# Fitting a nanobody to a Streptomyces peptidoglycan-binding domain protein

Target, a sequence from a Streptomyces peptidoglycan-binding domain-containing protein: MSVLSEGARGPEVEDLQRRLKRSLCLCYLLGPVNGVYDRNVTRAVSSYQASRKVEGDANGVYGINTRRALEAETS

Starting binder, a nanobody (VHH): QVQLQESGGGLVQSGGSLRLSCAASRNIRDFLAIGWYRQAPGNQRELVASISSRGRTDYVDSVKGRFTISRDIAENTVYLQMNSLNPEDTAVYYCKGVTLDYDEFNDYWGKGTQVTVSS

Co-folded model of the target and the binder:
């Protein structure tokens, strides 16, 4: 539901970070699960979008299309 | 206790090369991934390169083609070969490893090594 981007904080960001660490893209495997959407999370989301050819969301922004893909991969 | 120790930093002129080493106190195959971060003054610590337990590598765009991450399992060491250095590469470089124990991610950091690239 919520669109997350750089500057976001909280439990939804933690969930994103955990899912990125579990994804096969290896884009955030070393990253912390701290609930802070910083530049490293932005880069990881961008890498995920590129590797999975996600379209419809701005580059590095965790929108509905990126969320749908990542949640399906990590459920 | 897991320990990561970096070495190989220093001062180098623009266009030069350095090789960083990250020696682990345990078998590096026990990590899900080991990699390198860097932090310039006033900036966020950012990922540079990583190598997974199966040997898969990943790089950020700004270093692709110039930096190579590799490992020597017998020496329990991960390397970062840095070529064509420019002043924007100046930072403290940190080795980081991540393990997954009983569904918990555990992070381990080295103390950092300074890399300074002069013009």
């Amino acid at each position: 539901m919520s669109v997350l981007s750089e500057g976001a904080r909280g439990p939804e960001v933690e969930d994103l970070q955990r899912r990125l660490k579990r994804s096969l893209c290896l884009c955030y495997l070393l990253g912390p699960v701290n609930g802070v959407y910083d530049r490293n999370v932005t880069r990881a989301v961008s890498s995920y979008q590129a590797s999975r050819k996600v379209e419809g969301d701005a580059n590095g922004v965790y929108g509905i299309n990126t969320r749908r893909a990542l949640e399906a991969e990590t459920s | 206790q897991v320990q990561l120790q970096e070495s190989g930093g220093g001062l180098v002129q623009s266009g030069g090369s350095l090789r960083l080493s990250c020696a682990a106190s345990r078998n590096i195959r026990d990590f899900l991934a080991i990699g390198w971060y860097r932090q310039a003054p006033g900036n966020q610590r950012e990922l540079v390169a990583s190598i997974s337990s199966r040997g898969r590598t990943d790089y950020v765009d700004s270093v692709k083609g110039r930096f190579t991450i590799s490992r020597d399992i017998a020496e329990n060491t991960v390397y970062l070969q840095m070529n064509s250095l420019n002043p924007e590469d100046t930072a403290v470089y940190y080795c980081k490893g991540v393990t997954l124990d009983y569904d918990e991610f555990n992070d381990y950091w080295g103390k950092g090594t300074q890399v300074t690239v002069s013009s």

The site on the target includes Lys21, Arg22, Arg39, Asn40 and Arg43 in helices, and Leu24, Leu26, Cys27, Leu29, Leu30, Gly31 and Asp38 in loops. Numbering runs sequentially along each chain and follows no antibody scheme.

All structures and outcomes here are predictions, with no experimental measurements behind them. Each mutant is made from the running best, initially the starting binder, and compared with it.

## Around target Leu30

Problem: Is predicted binding diminished by changing binder lysine 96 to tyrosine, at the base of CDR3?

Solution: Yes, it is diminished, so lysine stays. Lys96 hydrogen-bonds to the backbone of target Leu30, whereas the mutant cannot be placed reliably on the target. A rigid aromatic ring may be too bulky for this spot.

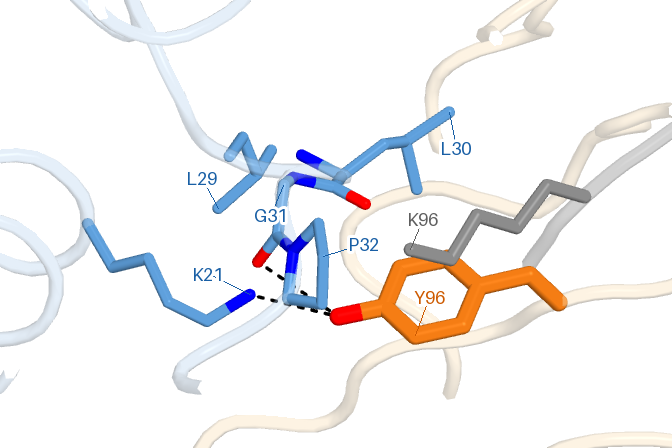
Binder lysine 96 (gray, the old side chain) to tyrosine (orange, the new), with target Lys21, Leu29, Leu30, Gly31 and Pro32 in blue. Only one of the repeated predictions is pictured each time, with dashes for its possible hydrogen bonds; the discussion ignores those that don't recur across predictions.

Problem: Is the mutant with alanine 33 to isoleucine, in CDR1, expected to bind worse?

Solution: Yes, worse, and it is set aside. The methyl group of Ala33 rests against target Leu29 and Leu30, but with isoleucine no dependable arrangement emerges. Those leucines probably leave little room for a larger group, even a nonpolar one.

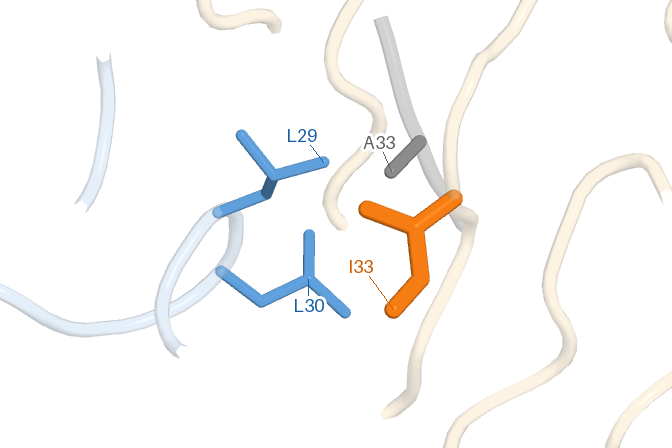
Binder alanine 33 to isoleucine, with target Leu29 and Leu30.

Problem: Is isoleucine 34 to methionine, also in CDR1, likely to harm binding?

Solution: No, it is predicted to help, and this mutant becomes the running best. Both residues only graze target Leu30, so the contacts do not explain the gain. Flexible, unbranched methionine might fit better within the nanobody itself.

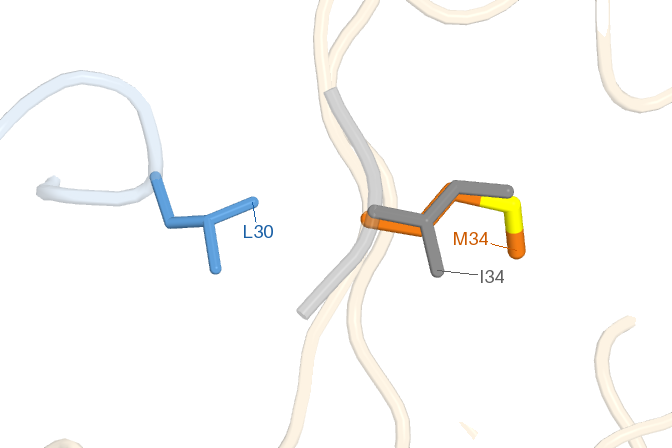
Binder isoleucine 34 to methionine, with target Leu30.

## Along target Leu26 and Leu29

Problem: In what direction, if any, would arginine 56 to leucine, in CDR2, move predicted binding?

Solution: Upward, so Leu56 joins Met34 in the running best. Arginine lies against target Leu26, while leucine hardly reaches it. New contacts form elsewhere: binder Ser50, Val98 and Phe105 meet target Leu26, Leu29 and Arg22, respectively. Removing a long, charged side chain from beside a leucine may let the wider interface settle.

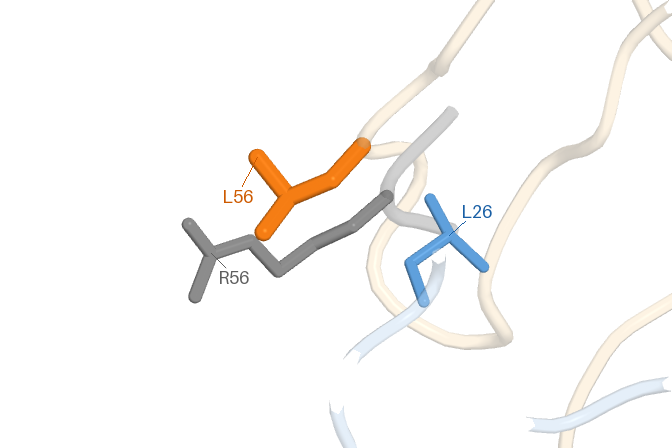
Binder arginine 56 to leucine, with target Leu26.

Problem: Does valine 98 to threonine, in CDR3, raise predicted binding?

Solution: It doesn't; it lowers it, and valine stays. Valine touches target Leu29 and Leu30, but threonine keeps only Leu30. Binder Ser50 and Asp58 also leave target Leu26, although binder Leu56 now meets it. Threonine has nearly the shape of valine, so its polar hydroxyl is the likely liability among these leucines.

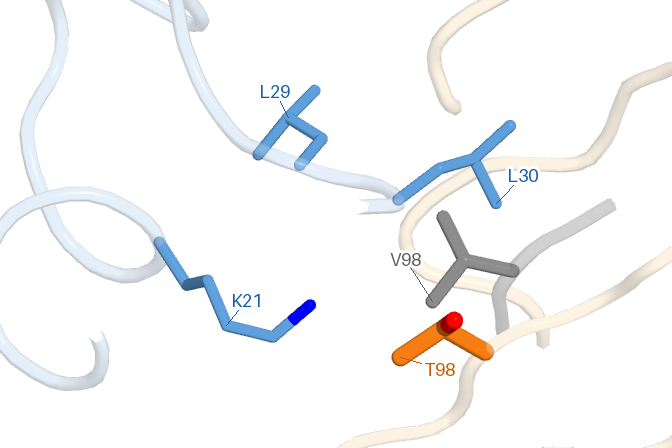
Binder valine 98 to threonine, with target Lys21, Leu29 and Leu30.

Problem: Is modelled binding diminished by leucine 32 to proline, in CDR1?

Solution: Yes, diminished, so leucine is retained. Leu32 leans on target Leu29, which proline only brushes. Binder Val98 loses that leucine too, and the backbones of binder Arg45 and Leu47 lose their hydrogen bonds to target Asn40. Proline's short reach and constrained backbone may shift how the whole nanobody sits.

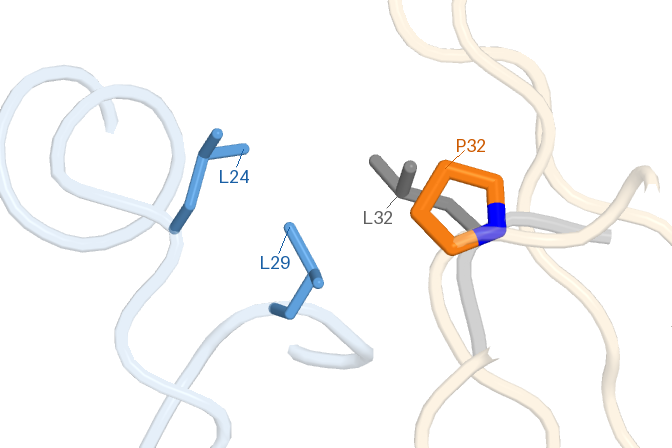
Binder leucine 32 to proline, with target Leu24 and Leu29.

## The target's leucines and neighboring charges

Problem: Is the mutant with aspartate 107 to tyrosine, in CDR3, expected to bind worse?

Solution: Yes, far worse, and it is dropped. Asp107 makes only marginal contact with target Lys21, yet the mutant has no reliable placement. Losing a negative charge near that lysine could matter, as could adding a large ring; this substitution does not separate the two.

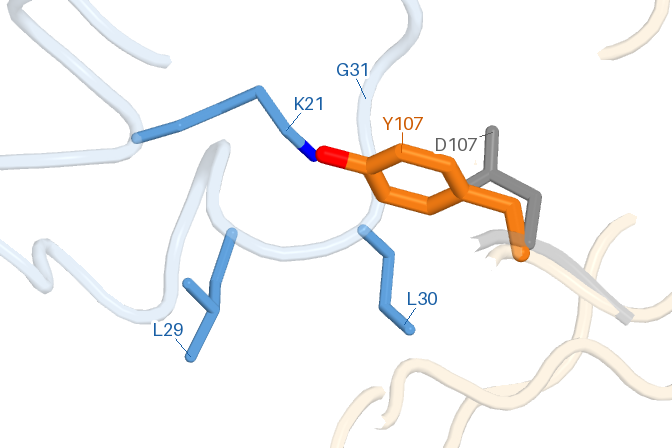
Binder aspartate 107 to tyrosine, overlaid on the earlier design's pose, with target Lys21, Leu29, Leu30 and Gly31.

Problem: Is serine 52 to glycine, in CDR2, likely to harm binding?

Solution: No, it is predicted to be about neutral, and the running best keeps serine. Glycine gives up most of serine's contact with target Leu26, and the backbone hydrogen bonds from binder Arg45 and Leu47 to target Asn40 disappear. These contacts seem dispensable in this mutant.

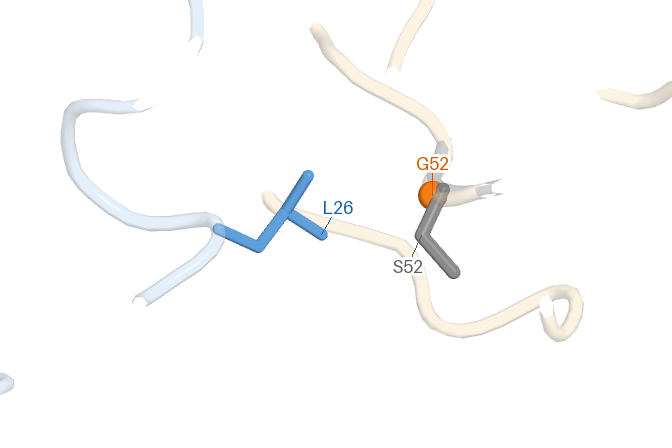
Binder serine 52 to glycine, with target Leu26.

Problem: Which way, if any, would valine 98 to isoleucine, in CDR3, move computed binding?

Solution: Sharply downward, so valine remains. Isoleucine still touches target Leu29 and Leu30, but binder Ser50 and Asp58 part from target Leu26, and binder Phe105 from target Arg22. The extra carbon may act as a wedge, preserving local contacts while displacing others.

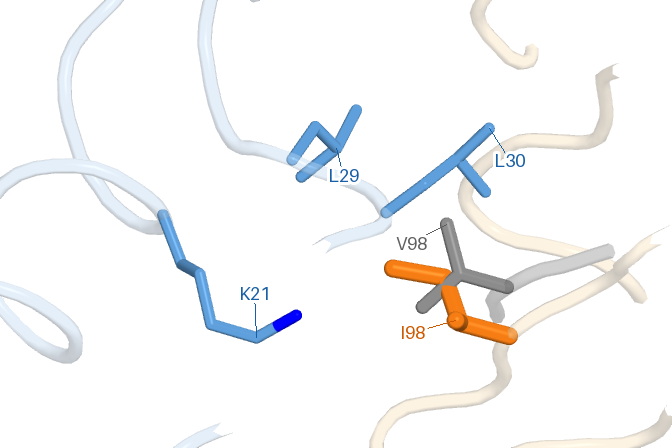
Binder valine 98 to isoleucine, with target Lys21, Leu29 and Leu30.

Problem: Does aspartate 103 to tryptophan, in CDR3, raise predicted binding?

Solution: It doesn't; the prediction is about flat, and aspartate stays. Asp103 forms a salt bridge with target Arg22, while tryptophan finds no lasting partner, and binder Val98 slips off target Leu29. The bridge may contribute little overall, as is common for ion pairs exposed to water.

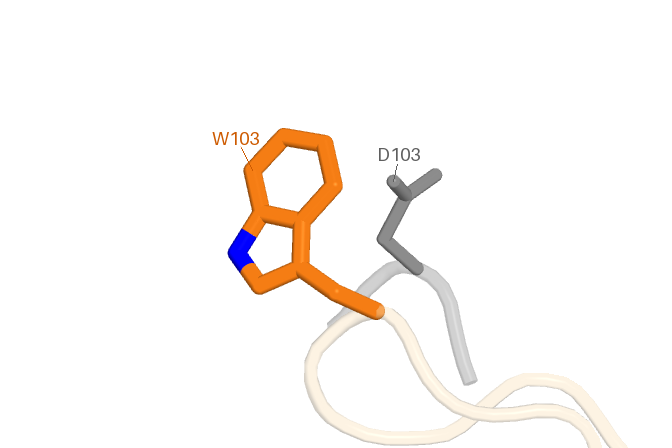
Binder aspartate 103 to tryptophan, with the old binder overlaid on the new pose and no target residue near enough to draw.

Problem: Is predicted binding diminished by valine 98 to glutamine, in CDR3?

Solution: Yes, greatly, and the mutant is discarded. Glutamine keeps valine's contact with target Leu30 and adds hydrogen bonds to target Lys21 and the Gly31 backbone, while binder Phe105 reaches target Val33. However, both position 98 and binder Leu32 lose target Leu29, binder Ser50 loses target Leu26, and binder Leu47 loses its backbone bond to target Asn40. New polar bonds apparently cannot replace a compact, nonpolar fit.

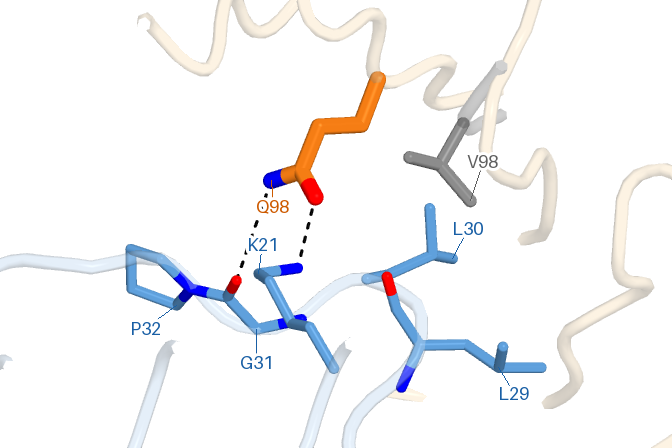
Binder valine 98 to glutamine, with target Lys21, Leu29, Leu30, Gly31 and Pro32.

## The binder surface facing target Leu30

Problem: Is the mutant with glycine 35 to valine, at the end of CDR1, expected to bind worse?

Solution: Yes, much worse, so glycine stays. Gly35 lies just within reach of target Leu30, and the valine mutant yields no trustworthy complex. Having no side chain here probably leaves space that the leucine needs.

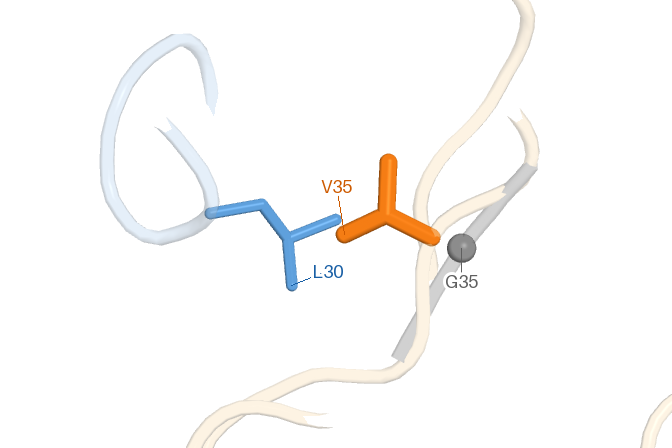
Binder glycine 35 to valine, overlaid on the earlier design's pose, with target Leu30.

Problem: Is lysine 96 to serine, in CDR3, likely to harm binding?

Solution: No, it is predicted to help greatly, and Ser96 enters the running best. Lysine presses against target Leu30 and hydrogen-bonds to its backbone; serine scarcely meets it. Binder Tyr37 also loses its bond to that backbone, while binder Phe105 gains target Leu24. Given the setback with tyrosine, room at position 96 seems worth more than these hydrogen bonds. Shedding a positive charge near target Lys21 may help too.

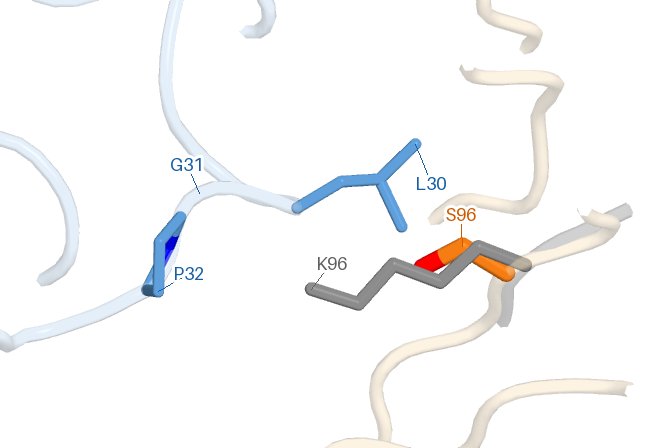
Binder lysine 96 to serine, with target Leu30, Gly31 and Pro32.

## CDR3 and CDR2 across the site

Problem: In what direction, if any, would phenylalanine 105 to leucine, in CDR3, move modelled binding?

Solution: Steeply downward, so phenylalanine is kept. Its ring spans target Lys21, Arg22, Leu24 and Leu29, whereas leucine holds only Lys21 and Arg22. A broad aromatic face appears necessary to reach from the helix to the loop leucines.

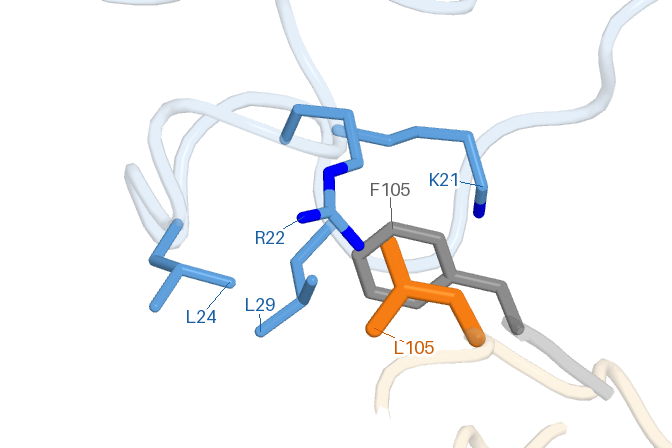
Binder phenylalanine 105 to leucine, with target Lys21, Arg22, Leu24 and Leu29.

Problem: Does serine 52 to lysine, in CDR2, raise predicted binding?

Solution: It doesn't; it lowers it, and serine stays. Both residues contact target Leu26, but with lysine, binder Ser50 and Asp58 lose that leucine and binder Phe105 loses target Leu24. Binder Tyr37 does regain its bond to the target Leu30 backbone. Since glycine is tolerated here, added length or charge is the probable cost.

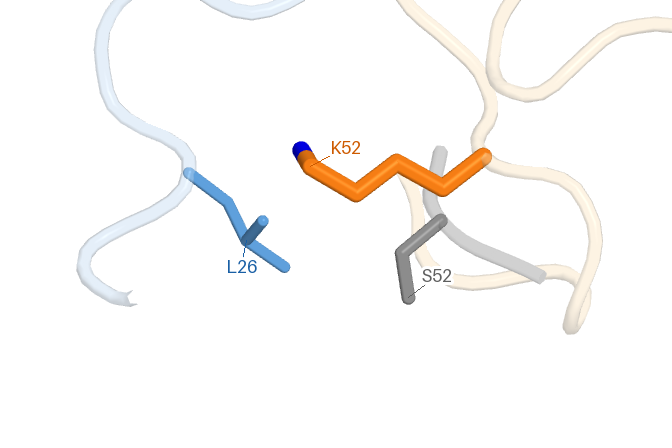
Binder serine 52 to lysine, with target Leu26.

Problem: Is computed binding diminished by glycine 97 to isoleucine, in CDR3?

Solution: Yes, severely, so glycine remains. Either residue merely skims target Leu30, leaving the drop unexplained by contacts. A branched side chain might distort the base of CDR3.

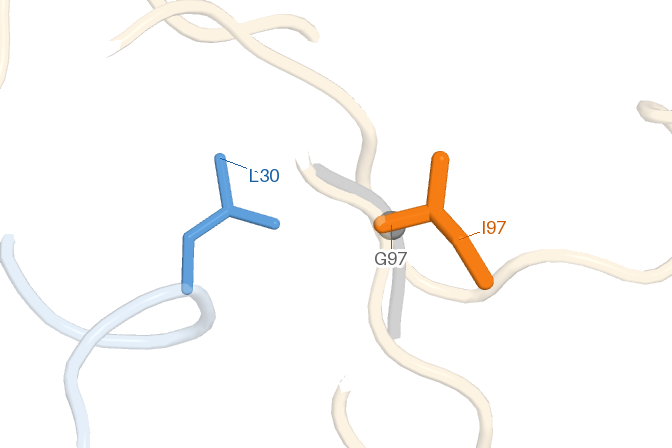
Binder glycine 97 to isoleucine, with target Leu30.

Problem: Is the mutant with aspartate 103 to asparagine, in CDR3, expected to bind worse?

Solution: No, about equally, and the running best is unchanged. The backbone hydrogen bond to target Arg22 persists, and a side-chain hydrogen bond replaces the salt bridge. As the tryptophan mutant also suggests, negative charge here seems optional.

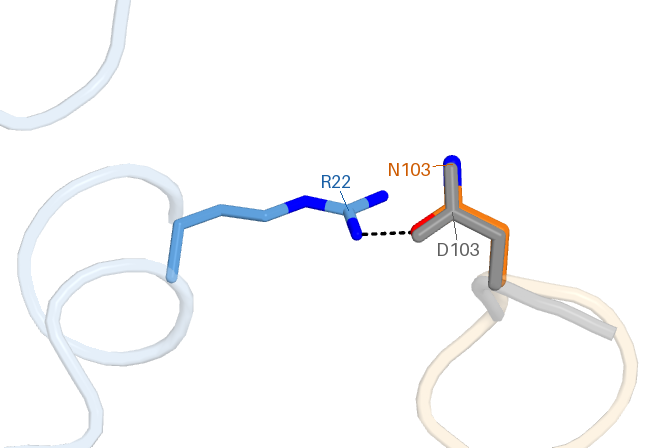
Binder aspartate 103 to asparagine, with target Arg22.

## The whole interface

The best design overall carries isoleucine 34 to methionine, arginine 56 to leucine and lysine 96 to serine. It is predicted to bind far better than the starting nanobody, through a confidently modelled interface.

Final binder: QVQLQESGGGLVQSGGSLRLSCAASRNIRDFLAMGWYRQAPGNQRELVASISSRGLTDYVDSVKGRFTISRDIAENTVYLQMNSLNPEDTAVYYCSGVTLDYDEFNDYWGKGTQVTVSS

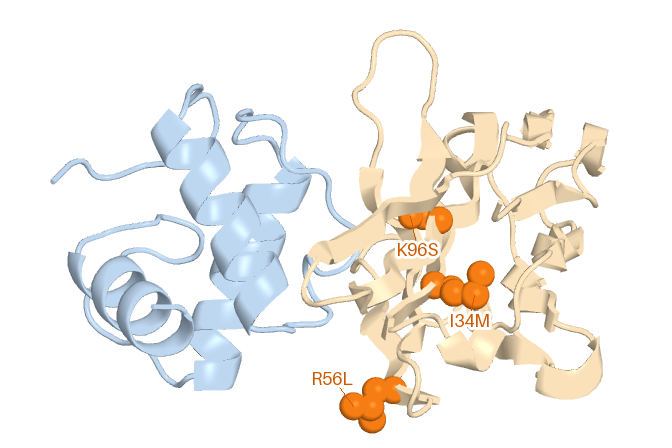
The final complex, with the target pale blue, the binder pale orange and the substituted side chains Met34, Leu56 and Ser96 as orange spheres.

The predictions favor a binder that fits closely around the target's leucines without crowding them. Binder Leu32, Ala33, Tyr37 and Val98 cover target Leu29 and Leu30, while binder Ser50, Ser52 and Asp58 meet target Leu26. Binder Phe105 links the leucine patch to the neighboring helix. Around these contacts, binder Asp58, Asp103 and Asp107 pair with target Arg43, Arg22 and Lys21, respectively, and the framework hydrogen-bonds to target Asp38, Arg39 and Asn40.

On the binder, the favored side chains are small at 33, 35, 52, 96 and 97, with leucine at 32 and 56, methionine at 34, valine at 98 and phenylalanine at 105. Aspartate is preferred to tyrosine at 107, while 103 is permissive. The predictions argue against adding bulk near target Leu30, placing long, positive side chains beside target Leu26, or trading snug nonpolar contacts for extra hydrogen bonds.